# Side-chain replacements in a nanobody designed against a HicA family toxin

The target is a HicA family toxin from a type II toxin-antitoxin system, and the binder is a 117-residue nanobody.

Target sequence: MRQQVLSLRKKQRNTLEQLFKTPVPQGIKWTEIESLVKALGGVIKEGRGSRCKFLLNNSIACFHRPHPSPDTDKGAVESVRDWLLSIGVKP

Starting design: EVQLVESGGGLVQPGRSLTLSCAASGSSIRYNEMGWYRQAPGKQRELVAAILGEDPDYADSVKGRFTISRDNAKNSIYLQMNSLRPEDTALYYCAREGFFGDGYNYWGQGTQVTVSS

This is the structural model for those sequences.
């Protein structure tokens, strides 16, 4: 994963940095998280209802897509960050 | 590759309780939807309960009687089955969602629950 992180463009790198900030920032759009995962070489599929499935580095993770707001809440940001860290993705 | 092993099945009288356990190994289940399914003889396998994070979902036939839970530290899920009825008799399977398709791709071998007088 390190090589893919080093190849990120500025927009996706900024999103990655935001996900790892303490305290967890408000206003990260779910679409920004999706764009980051795709830029890292991941694949995204829709699951049942509001579920969004990611495949990255042979790891599958499922999260609820935010609704109605496009903003990703604190708990969701923390979960995505912790998942990314667990598969070797960090700023 | 995740491996799933169920335990806790048995023969019980109607109205009693059982707790099923599913231990996962080979891979963490923390970020995955997990489920309990059951199959009675001559019937198709049906979803009993599912959990994503701490958010459970239940088949109508078991709501109020069954509770799914997860313990990420033990890499396990559980099914507490209360007020058991003869129609709950089935082989119960633990399952984990896969990425491709709309279903669950990883299954245990199942644990038998028999509810009879």
């Amino acid at each position: 994963m390190r090589q893919q992180v080093l190849s990120l463009r500025k927009k996706q790198r900024n999103t990655l940095e935001q996900l790892f900030k303490t305290p967890v920032p408000q206003g990260i759009k779910w679409t920004e998280i999706e764009s980051l995962v795709k830029a890292l070489g991941g694949v995204i599929k829709e699951g049942r209802g509001s579920r969004c499935k990611f495949l990255l580095n042979n790891s599958i993770a499922c999260f609820h897509r935010p609704h109605p707001s496009p903003d990703t809440d604190k708990g969701a940001v923390e979960s995505v960050r912790d998942w990314l860290l667990s598969i070797g993705v960090k700023p | 590759e995740v491996q799933l092993v169920e335990s806790g099945g048995g023969l019980v009288q109607p109205g009693r309780s059982l707790t099923l356990s599913c231990a996962a190994s080979g891979s963490s289940i923390r970020y995955n939807e997990m489920g309990w399914y059951r199959q009675a003889p001559g019937k198709q396998r049906e979803l009993v309960a599912a959990i994503l994070g701490e958010d459970p979902d239940y088949a109508d036939s078991v709501k109020g009687r069954f509770t799914i839970s997860r313990d990420n530290a033990k890499n396990s899920i559980y099914l507490q089955m209360n007020s058991l009825r003869p129609e709950d008799t089935a082989l119960y399977y633990c399952a984990r969602e896969g990425f491709f398709g709309d279903g669950y791709n990883y299954w245990g071998q199942g644990t038998q629950v028999t509810v009879s007088s």

All structures and outcomes here are computed rather than measured, so real binding may differ. Numbering runs sequentially along each chain and follows no antibody scheme.

The nanobody sets its three binding loops against the target's strands and a neighbouring helix. In CDR1, Tyr31 lies against target Ala61, Phe63 and Trp83, Asn32 hydrogen-bonds to the backbone of target Ile60, and Glu33 forms salt bridges with target Arg48 and Arg51. In CDR2, Leu52 and Asp55 meet the area around target His64. In CDR3, Phe99 rests on target residues 43–45, 53–55 and Ile60.

## 1. Asn32→Trp

Predicted binding is greatly reduced. The small asparagine hydrogen-bonds to the backbone of target Ile60, whereas with tryptophan the nanobody cannot be placed reliably. The double ring is probably too large to sit so near the strand.

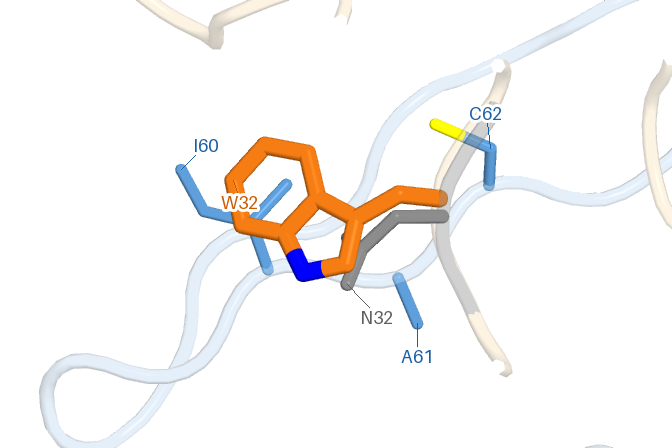
Asn32→Trp beside target Ile60, Ala61 and Cys62, with the old side chain gray, the new one orange and target residues blue. Only one of the repeated predictions is pictured each time, with dashes for its possible hydrogen bonds; a bond that most other predictions lack is treated as absent in the text.

## 2. Asn32→His

The modelled interface deteriorates. Histidine leans against target Ile60 but gives up the backbone hydrogen bond. Added packing elsewhere, of binder Asp55 with target His64 and binder Glu97 with target Lys53, does not compensate.

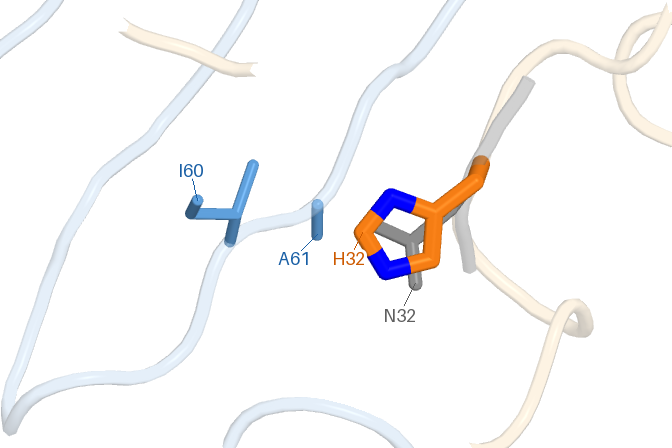
Asn32→His with target Ile60 and Ala61.

## 3. Phe99→Asp

This replacement is predicted to be severely damaging. The phenyl ring covers target Val43, Phe54, Leu55 and Ile60, along with Lys45 and Lys53, and the aspartate variant has no dependable binding position. Despite the nearby lysines, a short carboxylate that prefers water seems a poor match for this largely nonpolar patch.

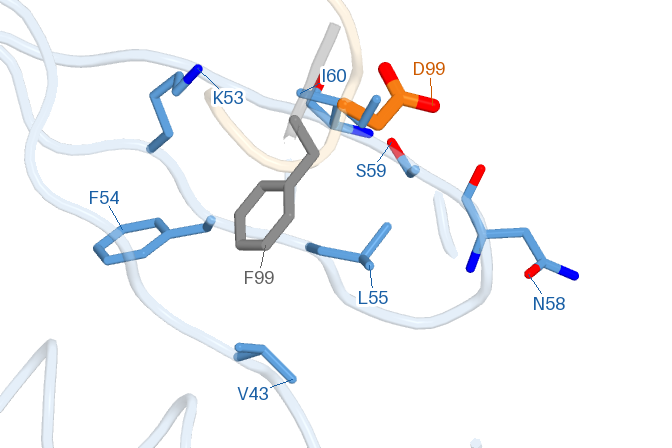
Phe99→Asp laid onto the earlier pose, among target Val43, Lys53, Phe54, Leu55 and Ile60.

## 4. Tyr31→Arg

Predicted binding is much weaker. Tyrosine contacts target Ala61, Phe63 and Trp83 while its backbone pairs with that of target Cys62. With arginine, no credible complex emerges, plausibly because a flexible, charged chain cannot stand in for a ring among hydrophobic neighbours.

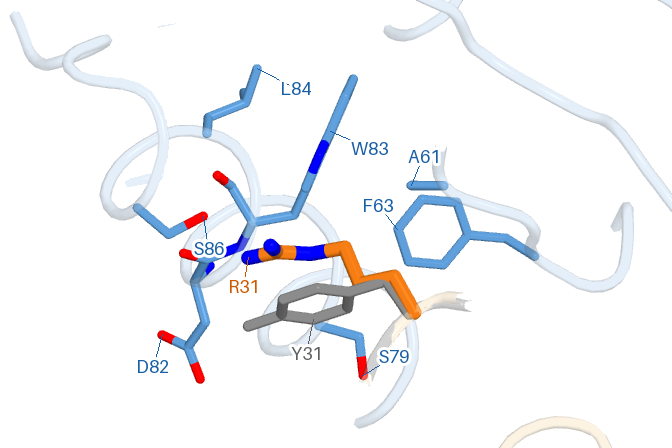
Tyr31→Arg laid onto the earlier pose, near target Ala61, Phe63, Asp82 and Trp83.

## 5. Asn32→Phe

Phenylalanine is predicted to be strongly deleterious. Its side chain cannot reproduce the hydrogen bond to target Ile60, and the nanobody's placement becomes uncertain. Both large aromatics fare worse than histidine, which suggests that position 32 has little room.

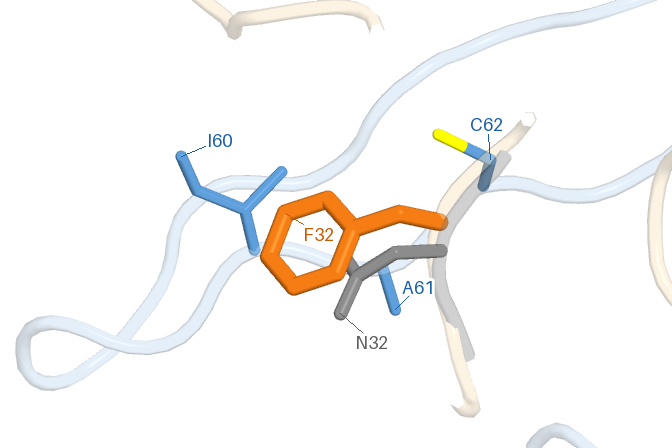
Asn32→Phe next to target Ile60, Ala61 and Cys62.

## 6. Arg96→Val

Predicted binding is essentially unchanged, and the starting design remains the running best. Arginine only grazes target Ile60, and valine makes no lasting contact. Binder Glu97 trades its packing against target Cys62 for a salt bridge with target Lys53. Binder Asn32 loses its hydrogen bond without net cost, hinting that size matters more than that bond at position 32.

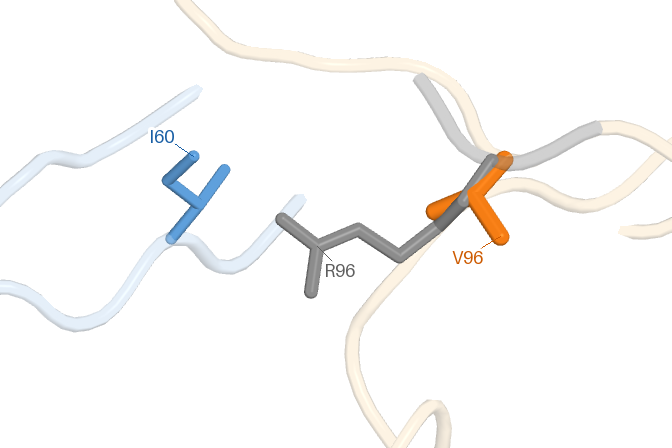
Arg96→Val with target Ile60.

## 7. Tyr31→Phe

The modelled interface improves, and this variant becomes the running best. Removing the hydroxyl costs a hydrogen bond to the backbone of target Trp83, but the ring keeps its packing partners and adds target Asp82. The backbone pairing with target Cys62 survives, and binder Arg30 now lies against Asp82 and forms a salt bridge with it. The plain ring may let the loop settle better against the helix.

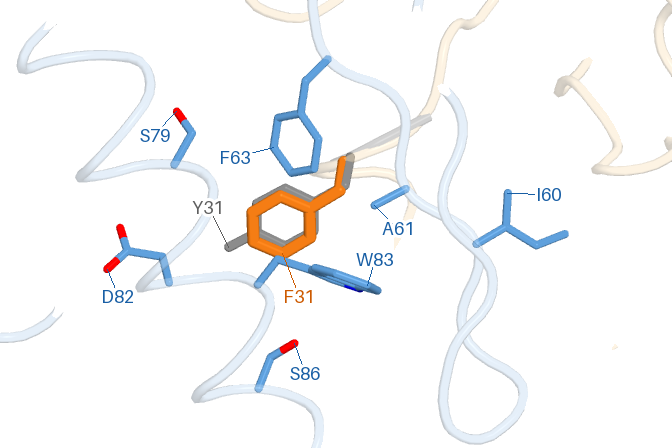
Tyr31→Phe among target Ala61, Phe63, Asp82 and Trp83.

## 8. Phe99→Tyr

Against the new running best, predicted binding is sharply reduced. Of the broad patch that phenylalanine covers, tyrosine retains only target Leu55 and Ile60, and binder Phe31 also loses target Phe63. The site apparently cannot accommodate the hydroxyl, so being aromatic is not enough here.

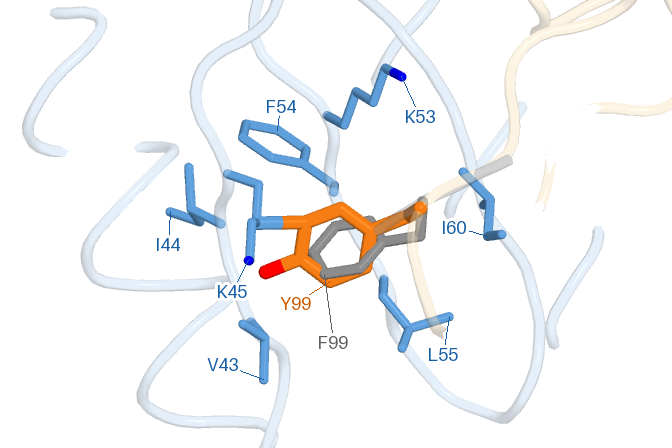
Phe99→Tyr with target Val43, Lys45, Lys53, Leu55 and Ile60.

## 9. Asp55→Thr

The replacement is predicted to be neutral and is not carried forward. Aspartate hydrogen-bonds to target His64, which threonine merely brushes. That bond therefore seems to contribute little.

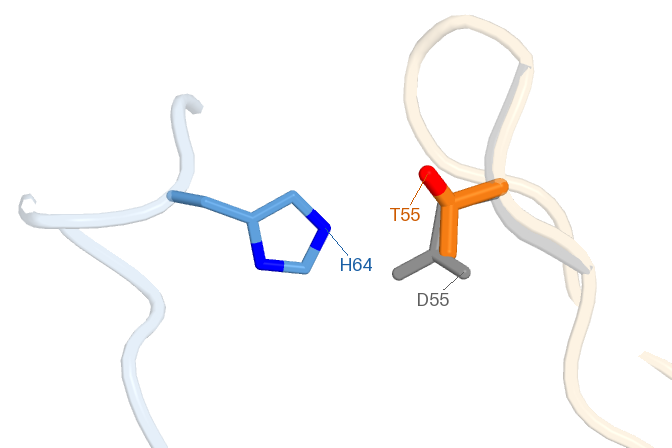
Asp55→Thr beside target His64.

## 10. Phe99→Glu

Glutamate is predicted to be highly damaging. The ring's contacts across the target strands give way to a complex with no well-defined arrangement. Being longer than aspartate does not help, consistent with a need for nonpolar surface.

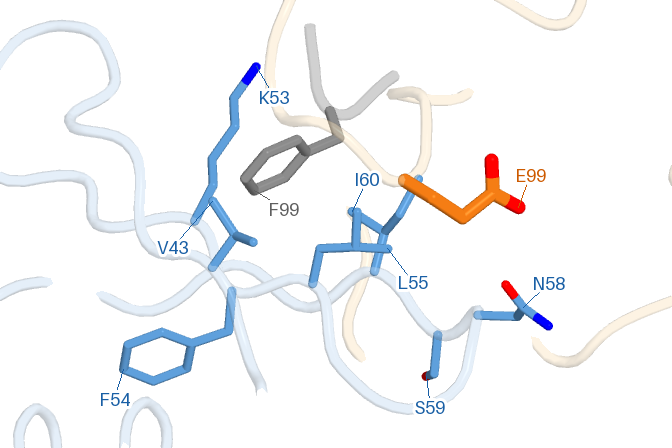
Phe99→Glu laid onto the earlier pose, near target Val43, Lys53, Phe54, Leu55 and Ile60.

## 11. Glu97→Asp

Predicted binding is stronger, so Asp97 joins Phe31 in the running best. Glutamate rests against target Cys62, while the shorter aspartate only skims that residue and target Lys53. Binder Phe99 gains a backbone hydrogen bond to target Lys45, so the benefit may be indirect, arising from how CDR3 sits.

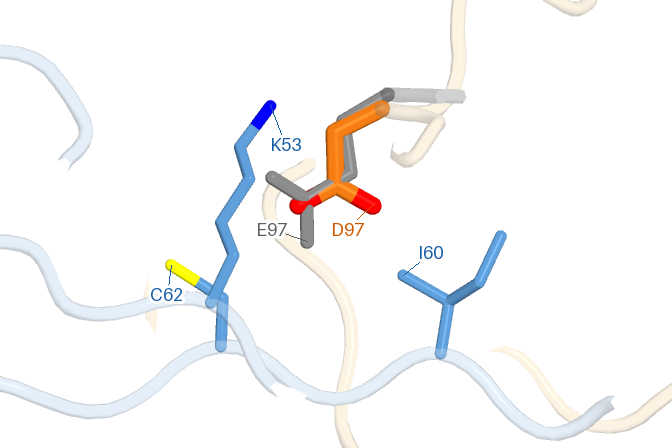
Glu97→Asp with target Lys53, Ile60 and Cys62.

## 12. Ser28→Thr

Threonine is predicted to be tolerated, with no clear gain, and serine stays. Neither side chain is in sustained contact with the target, which probably explains why an extra methyl group matters so little.

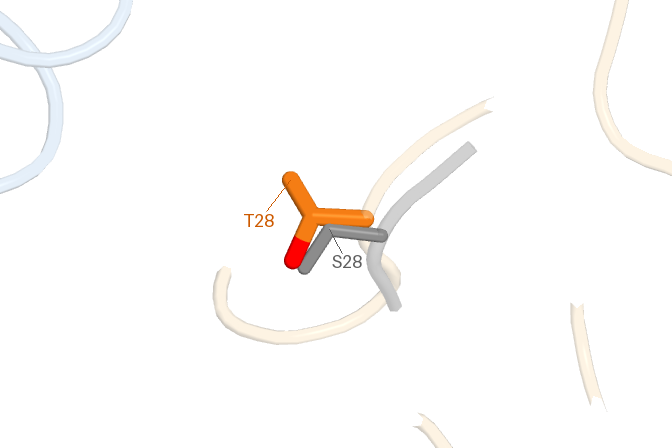
Ser28→Thr, with no target residue close enough to draw.

## 13. Asp55→Gly + Phe99→Arg

The modelled interface deteriorates badly. Glycine drops the hydrogen bond to target His64, and arginine abandons the phenylalanine's patch, ending up near the like-charged target Arg51. The nanobody shifts, losing the salt bridge from its Glu33 to target Arg48 and backbone hydrogen bonds to target Lys45 and Lys53. Earlier steps make position 99 the likelier cause, but the two effects are not separated.

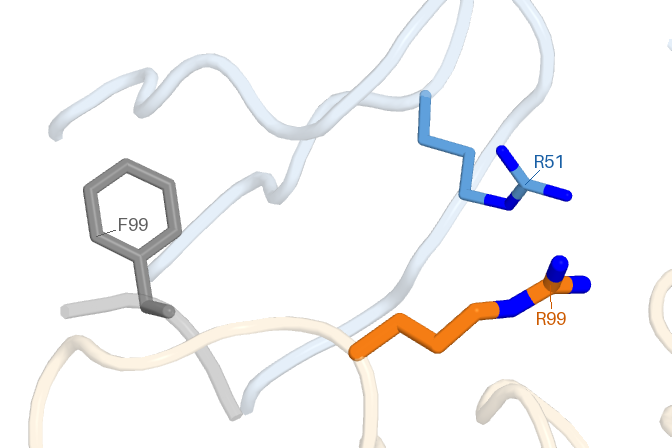
Phe99→Arg near target Arg51, with the old binder laid onto the new pose.

## 14. Phe31→Leu

With leucine, predicted binding is far weaker. Phenylalanine sits against target Ala61, Asp82 and Trp83, whereas the variant cannot be positioned with any certainty. Leucine is also hydrophobic, so the site seems to require the reach and flat face of a ring.

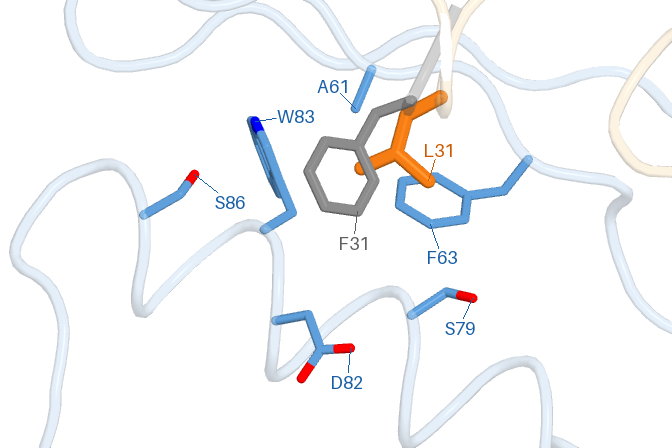
Phe31→Leu among target Ala61, Phe63, Asp82 and Trp83.

## 15. Asp57→Ile

This change is predicted to be very deleterious. In the running best, Asp57 forms a salt bridge with target Arg48, while isoleucine finds no stable partner. Binder Leu52 also loses target Phe63, and a new salt bridge from binder Asp97 to target Lys53 does not offset the damage. Charge pairing with Arg48 likely helps hold CDR2 in place.

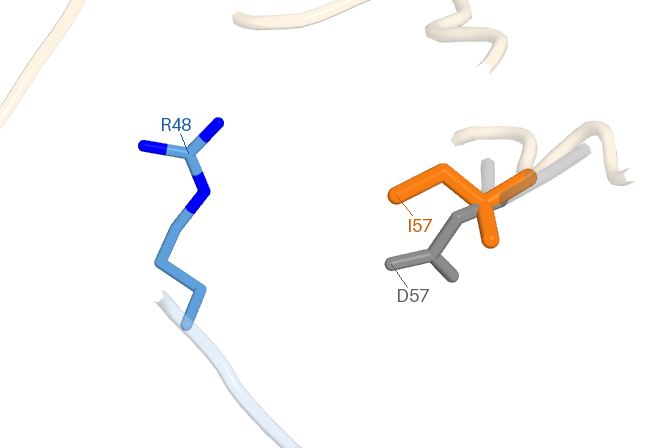
Asp57→Ile beside target Arg48.

## 16. Asp97→Tyr + Tyr104→Asp

Together these are predicted to be advantageous, and both enter the running best. Position 97 exchanges light contact with target Lys53 and Cys62 for equally light contact with target Arg48. Position 104 has no persistent target contact before or after, and binder Phe99 and Gly101 lose backbone hydrogen bonds to target Lys45. The contacts do not explain the gain, and neither replacement can be credited alone.

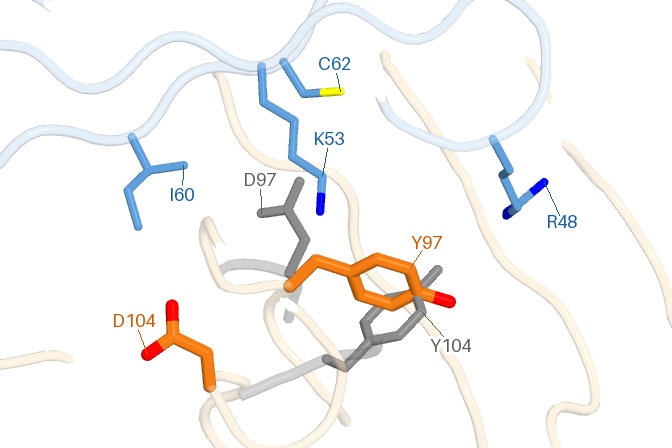
Asp97→Tyr + Tyr104→Asp with target Arg48, Lys53, Ile60 and Cys62.

## 17. Arg30→Lys + Tyr97→Asp

Predicted binding is reduced, and neither change is kept. Lysine preserves the salt bridge with target Asp82 but lacks arginine's packing against it. Position 97 moves from the edge of target Arg48 to the edge of target Lys53. Either replacement, or both, could account for the loss.

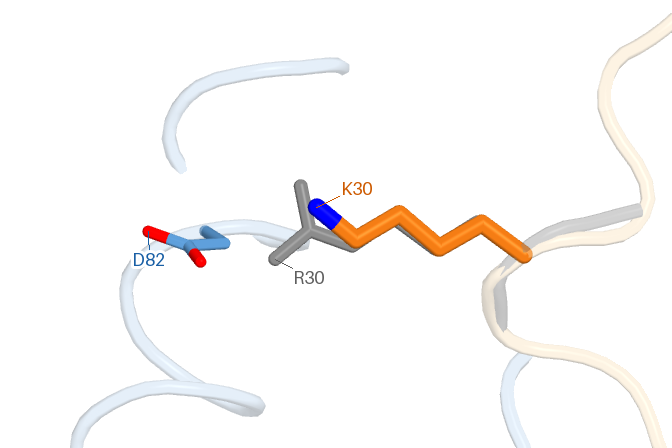
Arg30→Lys beside target Asp82.

## The best design and what the target favors

The design from step 16 ranks highest. It differs from the start by Tyr31→Phe + Glu97→Tyr + Tyr104→Asp, and has a confidently modelled interface with much stronger predicted binding.

Final design: EVQLVESGGGLVQPGRSLTLSCAASGSSIRFNEMGWYRQAPGKQRELVAAILGEDPDYADSVKGRFTISRDNAKNSIYLQMNSLRPEDTALYYCARYGFFGDGDNYWGQGTQVTVSS

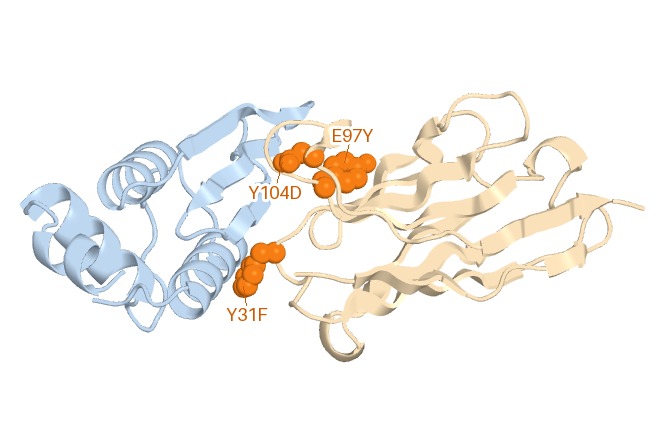
The final complex, with the target pale blue, the binder pale orange and the side chains that differ from the start as orange spheres.

The predictions favor two phenylalanine anchors on the binder. Phe99 covers the strand surface around target Val43, Leu55 and Ile60, where acidic residues and even tyrosine fare very poorly. Phe31 sits between target Ala61 and the helix bearing Asp82 and Trp83. Tyrosine serves less well there, and leucine and arginine are far worse.

Around these anchors, the favored design pairs opposite charges: binder Asp57 with target Arg48, binder Glu33 with target Arg48 and Arg51, and binder Arg30 with target Asp82. Of these, only Asp57 is tested alone, and replacing it with isoleucine is costly. Binder position 32 favors a small polar asparagine over any ring tried.

Binder positions 28, 55 and 96 tolerate the single replacements tried, while Tyr97 and Asp104 are favored as a pair for reasons that remain unclear. Above all, the predictions argue against charge at either anchor, a hydroxyl at 99, loss of the ring at 31, bulk at 32 and a nonpolar residue at 57.